Researcher: The target is the bacterial exodeoxyribonuclease 7 small subunit: MSKTKSFEVAIKELEQVVTQLESDELALERSIELFDQGTKLSQICAEQLEEAQKKIDSLIEKLSVEKQPEA

The starting nanobody, numbered sequentially along its chain, is: QVQLVESGGGLVQAGGSLRLSCAASGRAFDIGTYAWFRQAPGKEREFVAAVTRGGSTNYADSVKGRFTISRDNAKNTVFLQMNSLKPEDTAVYYCAATYINLLSEYDDTYYYWGQGTQVTVSS

Folding the sequences together gives this model.
Amino acid sequence: MSKTKSFEVAIKELEQVVTQLESDELALERSIELFDQGTKLSQICAEQLEEAQKKIDSLIEKLSVEKQPEA
Amino acid sequence: QVQLVESGGGLVQAGGSLRLSCAASGRAFDIGTYAWFRQAPGKEREFVAAVTRGGSTNYADSVKGRFTISRDNAKNTVFLQMNSLKPEDTAVYYCAATYINLLSEYDDTYYYWGQGTQVTVSS
Repeated sequence: MSKTKSFEVAIKELEQVVTQLESDELALERSIELFDQGTKLSQICAEQLEEAQKKIDSLIEKLSVEKQPEA
Repeated sequence: QVQLVESGGGLVQAGGSLRLSCAASGRAFDIGTYAWFRQAPGKEREFVAAVTRGGSTNYADSVKGRFTISRDNAKNTVFLQMNSLKPEDTAVYYCAATYINLLSEYDDTYYYWGQGTQVTVSS
């Protein structure tokens, strides 16, 4: 709802979803719910990676600003 | 496919106790984790307690030592025993469930939700 789960928590939940989707005894209805949850978890992971990339890009930019341009 | 119905809410004096029940119907035998969440008026919904199929539990710090979550897998029922109730425990309590068999305090882990039951603790 208002709280964003961490990348580590999301990846653990995604692993559980994948393990259950690979089960031989999986009902179709449960498969659909698990797949929906897996898709949402994958998006959480992608958003967390994108935020990490933005922080890395910002740090790299600060290093560039600290150096004086020559010409 | 899974429906959750809470019961046992009501009005109680501070220091008192209530026991909430949540009956799961439909394809409920495969549920990995049950949880209770609560929402007070004007506040965000917050985690209260969770229990996995194997019996592992987790509690919010604000209720630890006072609340006990348990489940009866044969009856597909989860319970919340609430002791030493305080006015700040006043909220609508929601039962939640997921096939994911991991403890989680995050509400987006839970796919199925009940309608809620009101708990009011008077001072």

Modeller: All structures and binding effects here are computed predictions, not experimental measurements.

Researcher: What do T98I and D108Y, both in the binder's CDR3 loop, do?

Modeller: Predicted binding is much weaker. T98 only grazes target Q37, while D108 forms a salt bridge with target K5. Tyrosine cannot supply that negative charge, which may explain the loss, but the mutant has no reliable bound structure and either edit could contribute.

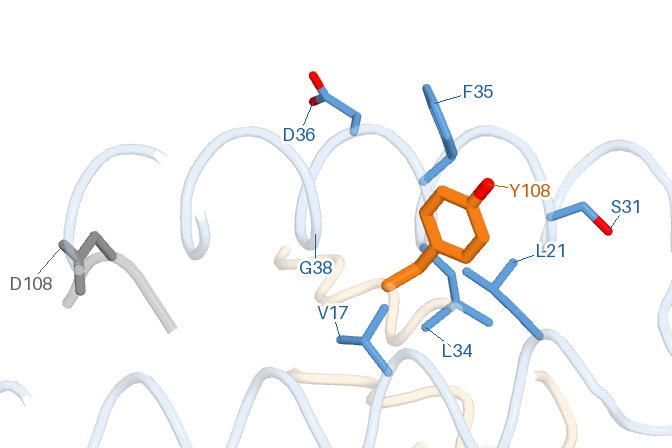
The D108Y edit, with the old side chain gray, the new one orange and target residues including L34, F35 and D36 blue. Throughout, dashed lines are the polar contacts of just the one model drawn; the discussion ignores those that don't recur across predictions.

Researcher: What about Y99I with Y111D, in the same loop?

Modeller: This is a poorer predicted binder than the start. Y99 lies against target R30, E33 and L34, while Y111 covers target E33, D36 and Q37 and hydrogen-bonds to D36. The mutant's placement is uncertain, but it gives up both rings, and the acidic patch probably repels the new aspartate.

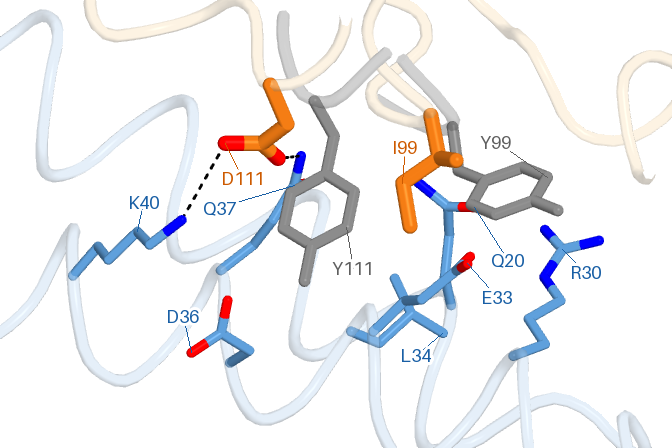
Y99I and Y111D, with target R30, E33, L34, D36 and Q37.

Researcher: And Y99S with Y111K?

Modeller: Predicted binding is weaker, so the start remains the working design. Lysine could in principle pair with target E33 or D36, but no dependable complex emerges. I infer that a complementary charge does not make up for losing the broad packing surfaces of both tyrosines.

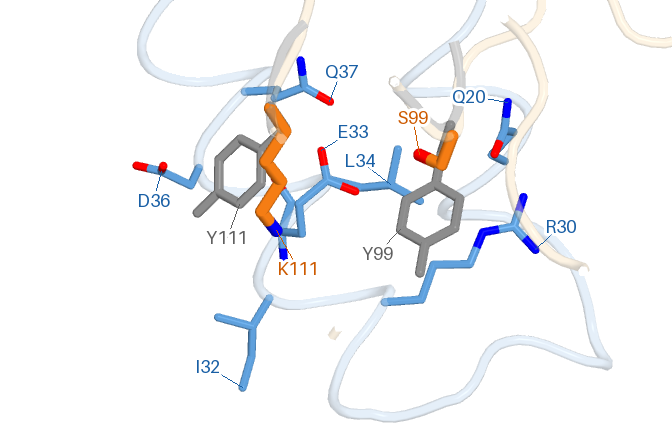
Y99S and Y111K, with target Q20, R30, E33 and D36.

Researcher: How do the CDR3 edits T98F and S104H fare?

Modeller: Predicted binding is stronger, and both enter the working design. Where threonine hardly reached the target, F98 rests against its L34 and Q37. H104 keeps serine's hydrogen bond to target E13 and adds packing against V9 and E13. Meanwhile, a backbone hydrogen bond to target Q37 shifts from binder T109 to D108. Both new rings plausibly fill spare room, though neither can be credited alone.

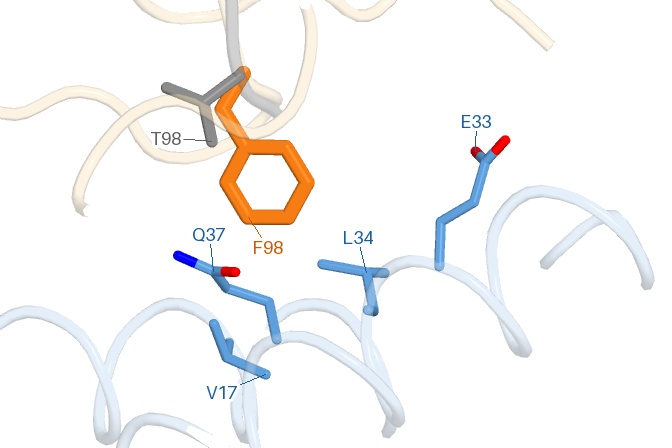
T98F, with target V17, E33, L34 and Q37.

Researcher: What happens with R27T in CDR1 and Y106W in CDR3?

Modeller: The mutant is a far poorer predicted binder. In the working design, R27 touches target A27, and Y106 lies along target K3, K5 and V9. Threonine may be too short and tryptophan too bulky, but without a trustworthy pose I cannot tell which matters.

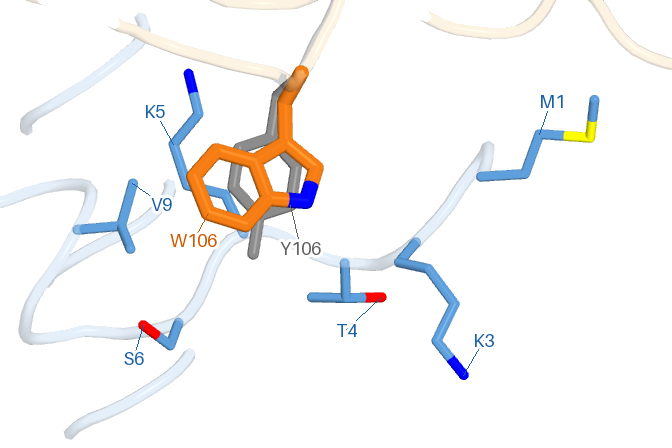
Y106W, with target K3, T4, K5 and V9.

Researcher: What does H104R do by itself?

Modeller: It makes predicted binding much weaker. Arginine might seem a natural partner for target E13, yet the mutant finds no convincing placement. Histidine's compact ring both hydrogen-bonds to E13 and sits against target V9, a fit that a long, flexible side chain probably cannot reproduce.

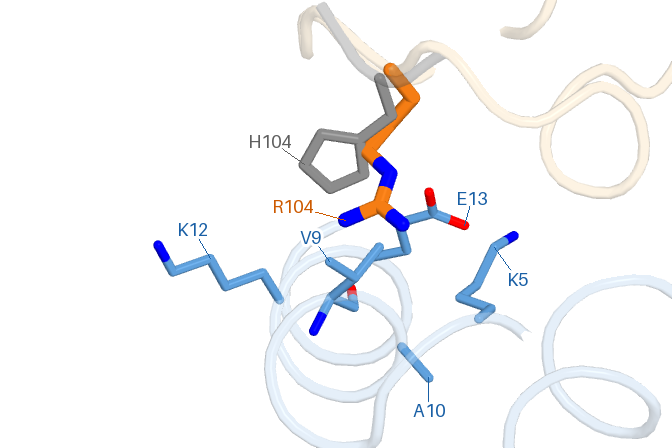
H104R, with target V9, K12 and E13.

Researcher: How about D30N in CDR1 together with F98Y?

Modeller: Predicted binding is far weaker, and the new contacts are uncertain. Asparagine removes the charge behind binder D30's salt bridge to target R30. Tyrosine adds a polar hydroxyl to the ring that meets target L34 and Q37. Either could be costly.

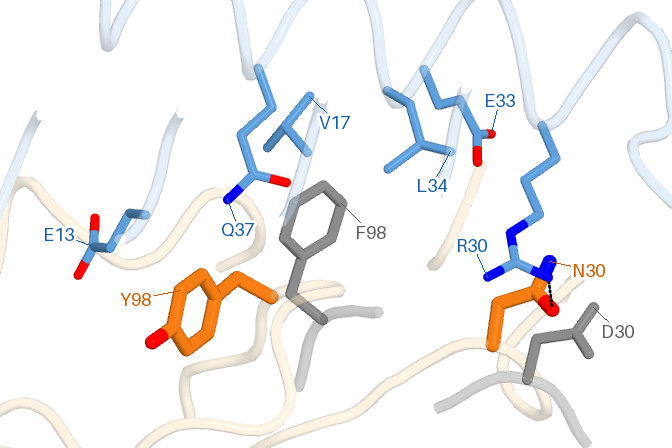
F98Y and D30N, with target R30, L34 and Q37.

Researcher: And F98Y paired with I100W in CDR3?

Modeller: That gives a much poorer predicted binder, with no reliable pose. I100 nestles against E13, Q16 and V17 on a target helix, where tryptophan may be too large. However, this mutant shares F98Y with the previous one, so the tryptophan need not be responsible.

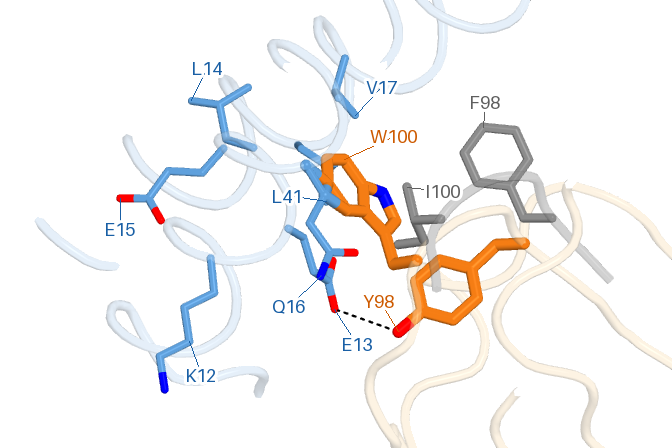
I100W and F98Y, with target E13, Q16 and V17.

Researcher: What comes of F98H with Y112F, also in CDR3?

Modeller: Much weaker predicted binding. Histidine offers target L34 a smaller, more polar ring than phenylalanine, while Y112F removes the hydroxyl that hydrogen-bonds to target E33. The mutant cannot be placed with confidence, and this pair does not separate the two effects.

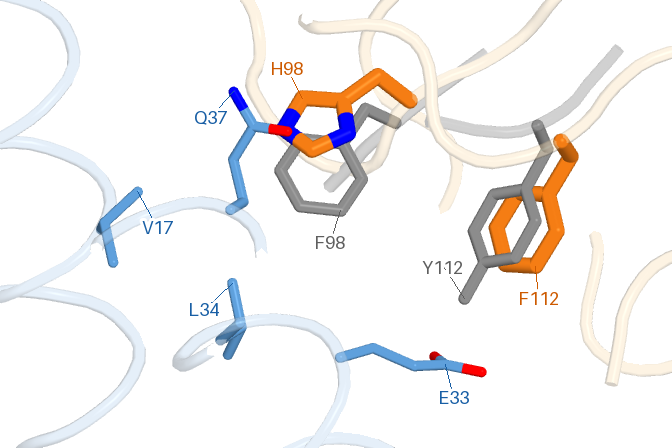
F98H and Y112F, with target E33, L34 and Q37.

Researcher: What about Y99R and D108Y?

Modeller: Together they make a far poorer predicted binder, with no settled pose. Besides its packing, Y99 hydrogen-bonds to target E33 in the working design, and D108 pairs with target K5. The edits remove a well-seated ring and a salt bridge, and both losses may count.

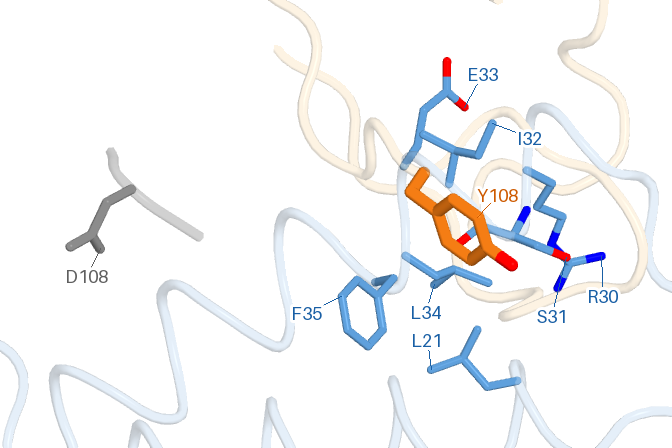
D108Y, with target R30, E33, L34 and F35.

Researcher: How does the CDR3 pair L102T and E105D compare?

Modeller: It is a better predicted binder, and both edits carry forward. L102 lay against target K12, E13 and Q16, whereas T102 only brushes Q16. E105 had no lasting target contact, but D105 forms a salt bridge with target K3. Perhaps the shorter acid positions its charge better and outweighs the lost packing, although the threonine could also help the loop.

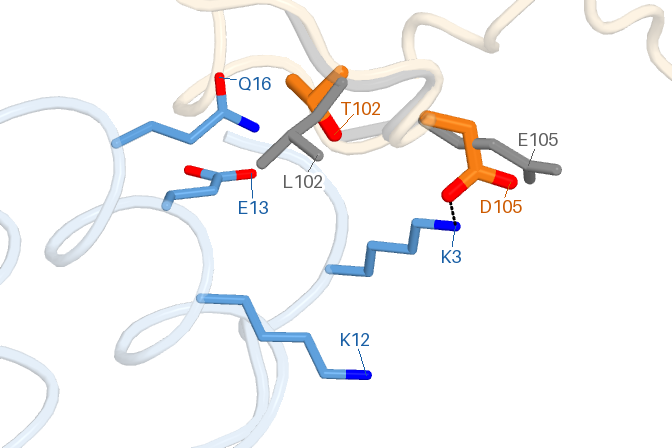
L102T and E105D, with target K3, K12, E13 and Q16.

Researcher: What is the effect of Y111G and Y112G?

Modeller: Predicted binding becomes much weaker, and no clear bound arrangement remains. Glycine has no side chain to replace the tyrosines' packing or their hydrogen bonds to target D36 and E33. Adjacent glycines may also make the loop too flexible.

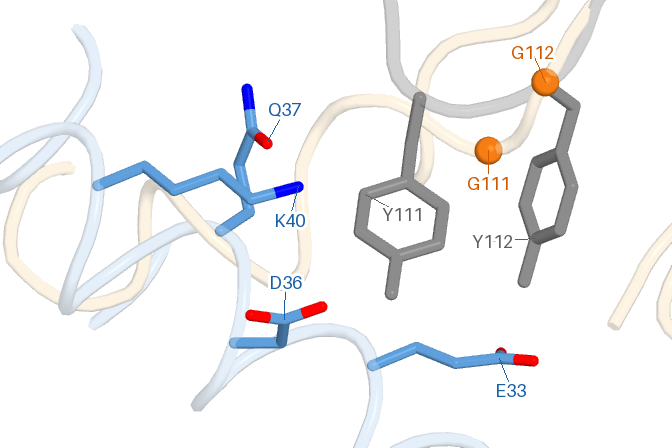
Y111G and Y112G, with target E33, D36, Q37 and K40.

Researcher: And F98Y alone?

Modeller: Predicted binding is far weaker, though only a hydroxyl is added. There is no dependable pose, but F98's place against target L34 and Q37 probably lacks room or a hydrogen-bond partner for that group. This edit could account for both earlier losses involving it, leaving the effects of D30N and I100W unresolved.

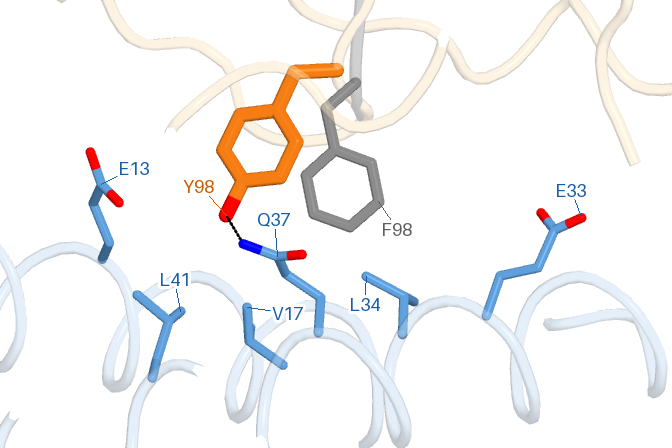
F98Y, with target V17, L34, Q37 and L41.

Researcher: What do D105V and Y111H do?

Modeller: They yield a much poorer predicted binder whose contacts are uncertain. Valine cannot keep the salt bridge to target K3. Histidine is aromatic, but may be too short to hydrogen-bond to target D36 as Y111 does. The cost could come from either.

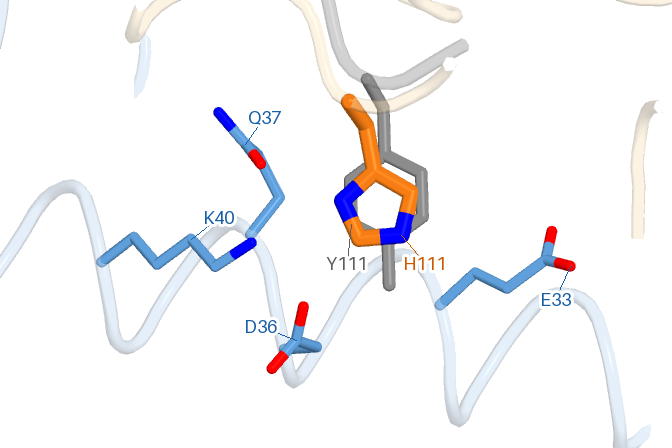
Y111H, with target E33, D36, Q37 and K40.

Researcher: How does Y99R fare on its own?

Modeller: Predicted binding is much weaker even with binder D108 intact, and no credible complex forms. Arginine could pair with target E33, but would also approach the target's positive R30 and nonpolar L34. That mixed surface seems better suited to tyrosine, which packs and hydrogen-bonds without carrying a charge.

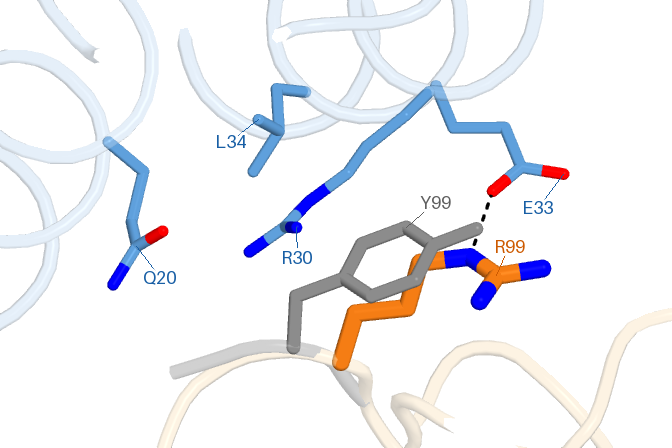
Y99R, with target Q20, R30, E33 and L34.

Researcher: What about I100Y with Y111K?

Modeller: This mutant is a far poorer predicted binder and cannot be reliably placed. Tyrosine may crowd target E13, Q16 and V17, where isoleucine fits, while lysine gives up the ring over target E33, D36 and Q37. Neither edit is isolated here.

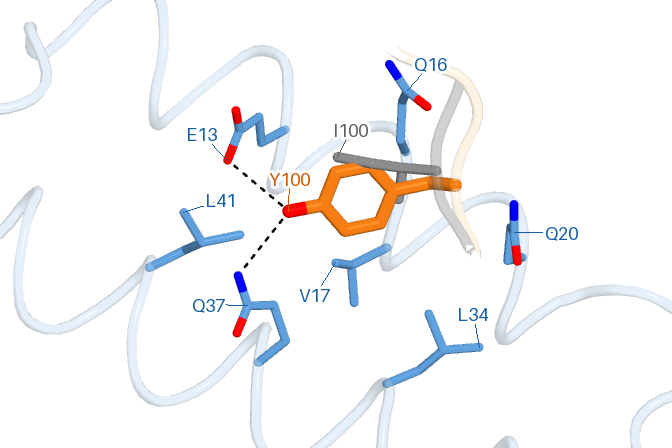
I100Y, with target E13, Q16, V17 and Q20.

Researcher: And Y112F alone?

Modeller: Predicted binding is stronger, so F112 joins the working design. The ring still rests on target E33 without the hydrogen bond, and binder framework residue E44 loses its packing against target S2. These contacts do not explain the gain. The result does suggest that F98H caused the loss when the two were paired.

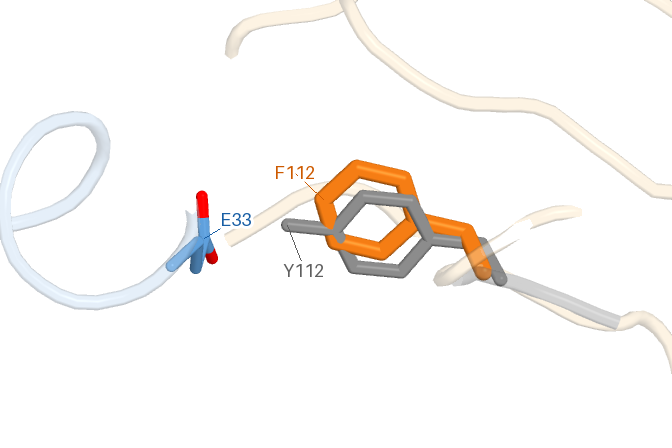
Y112F, with target E33.

Researcher: What happens with F98W and Y111L?

Modeller: Predicted binding is much weaker. W98 keeps target L34 and Q37 and also reaches E33. L111, however, touches only target Q37, losing tyrosine's packing on E33 and D36 and its hydrogen bond to D36. Binder R27 also leaves target A27. The losses at 111 are a plausible cause, but the larger tryptophan might disturb the fit too.

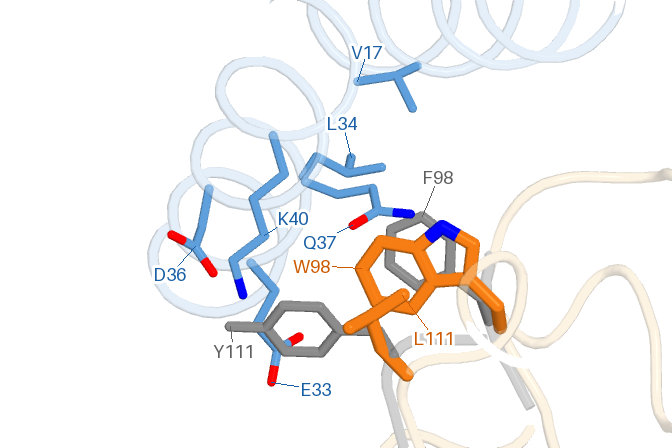
F98W and Y111L, with target E33, L34, D36 and Q37.

Researcher: Which design is best overall?

Modeller: The one carrying T98F, L102T, S104H, E105D and Y112F. It is a far better predicted binder than the start, with moderate confidence in its modelled interface. Its sequence is: QVQLVESGGGLVQAGGSLRLSCAASGRAFDIGTYAWFRQAPGKEREFVAAVTRGGSTNYADSVKGRFTISRDNAKNTVFLQMNSLKPEDTAVYYCAAFYINTLHDYDDTYYFWGQGTQVTVSS

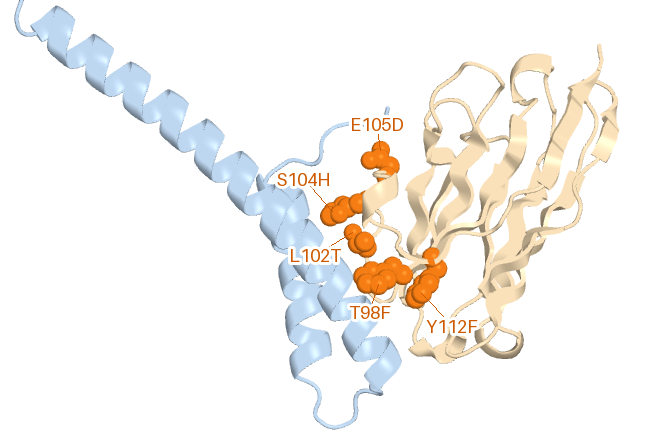
The whole final complex, with the target pale blue, the binder pale orange and side chains that differ from the start as orange spheres.

Researcher: So what does this target want from a binder?

Modeller: The predictions favor a CDR3 that lays aromatic rings along the target helix from R30 to Q37. That means phenylalanine at binder positions 98 and 112, and tyrosine at 99 and 111, where the hydroxyls can bond to target E33 and D36. Along the target's V9 to V17 stretch, binder I100 provides compact packing, while H104 and T109 combine packing with hydrogen bonds to E13.

Around this core, the favored design meets positive charges with aspartates: binder D30, D105 and D108 pair with target R30, K3 and K5, respectively. Binder Y106 covers the target's N-terminal segment. Support for these positions is less direct, because their edits all come in pairs.

The clearest things to avoid are tyrosine at binder position 98 and arginine at 99 or 104. Every mutant replacing Y111 is also a poorer predicted binder, though each has a second edit. At the core, the predictions favor a closely fitting ring over a positive side chain that merely matches a nearby target acid.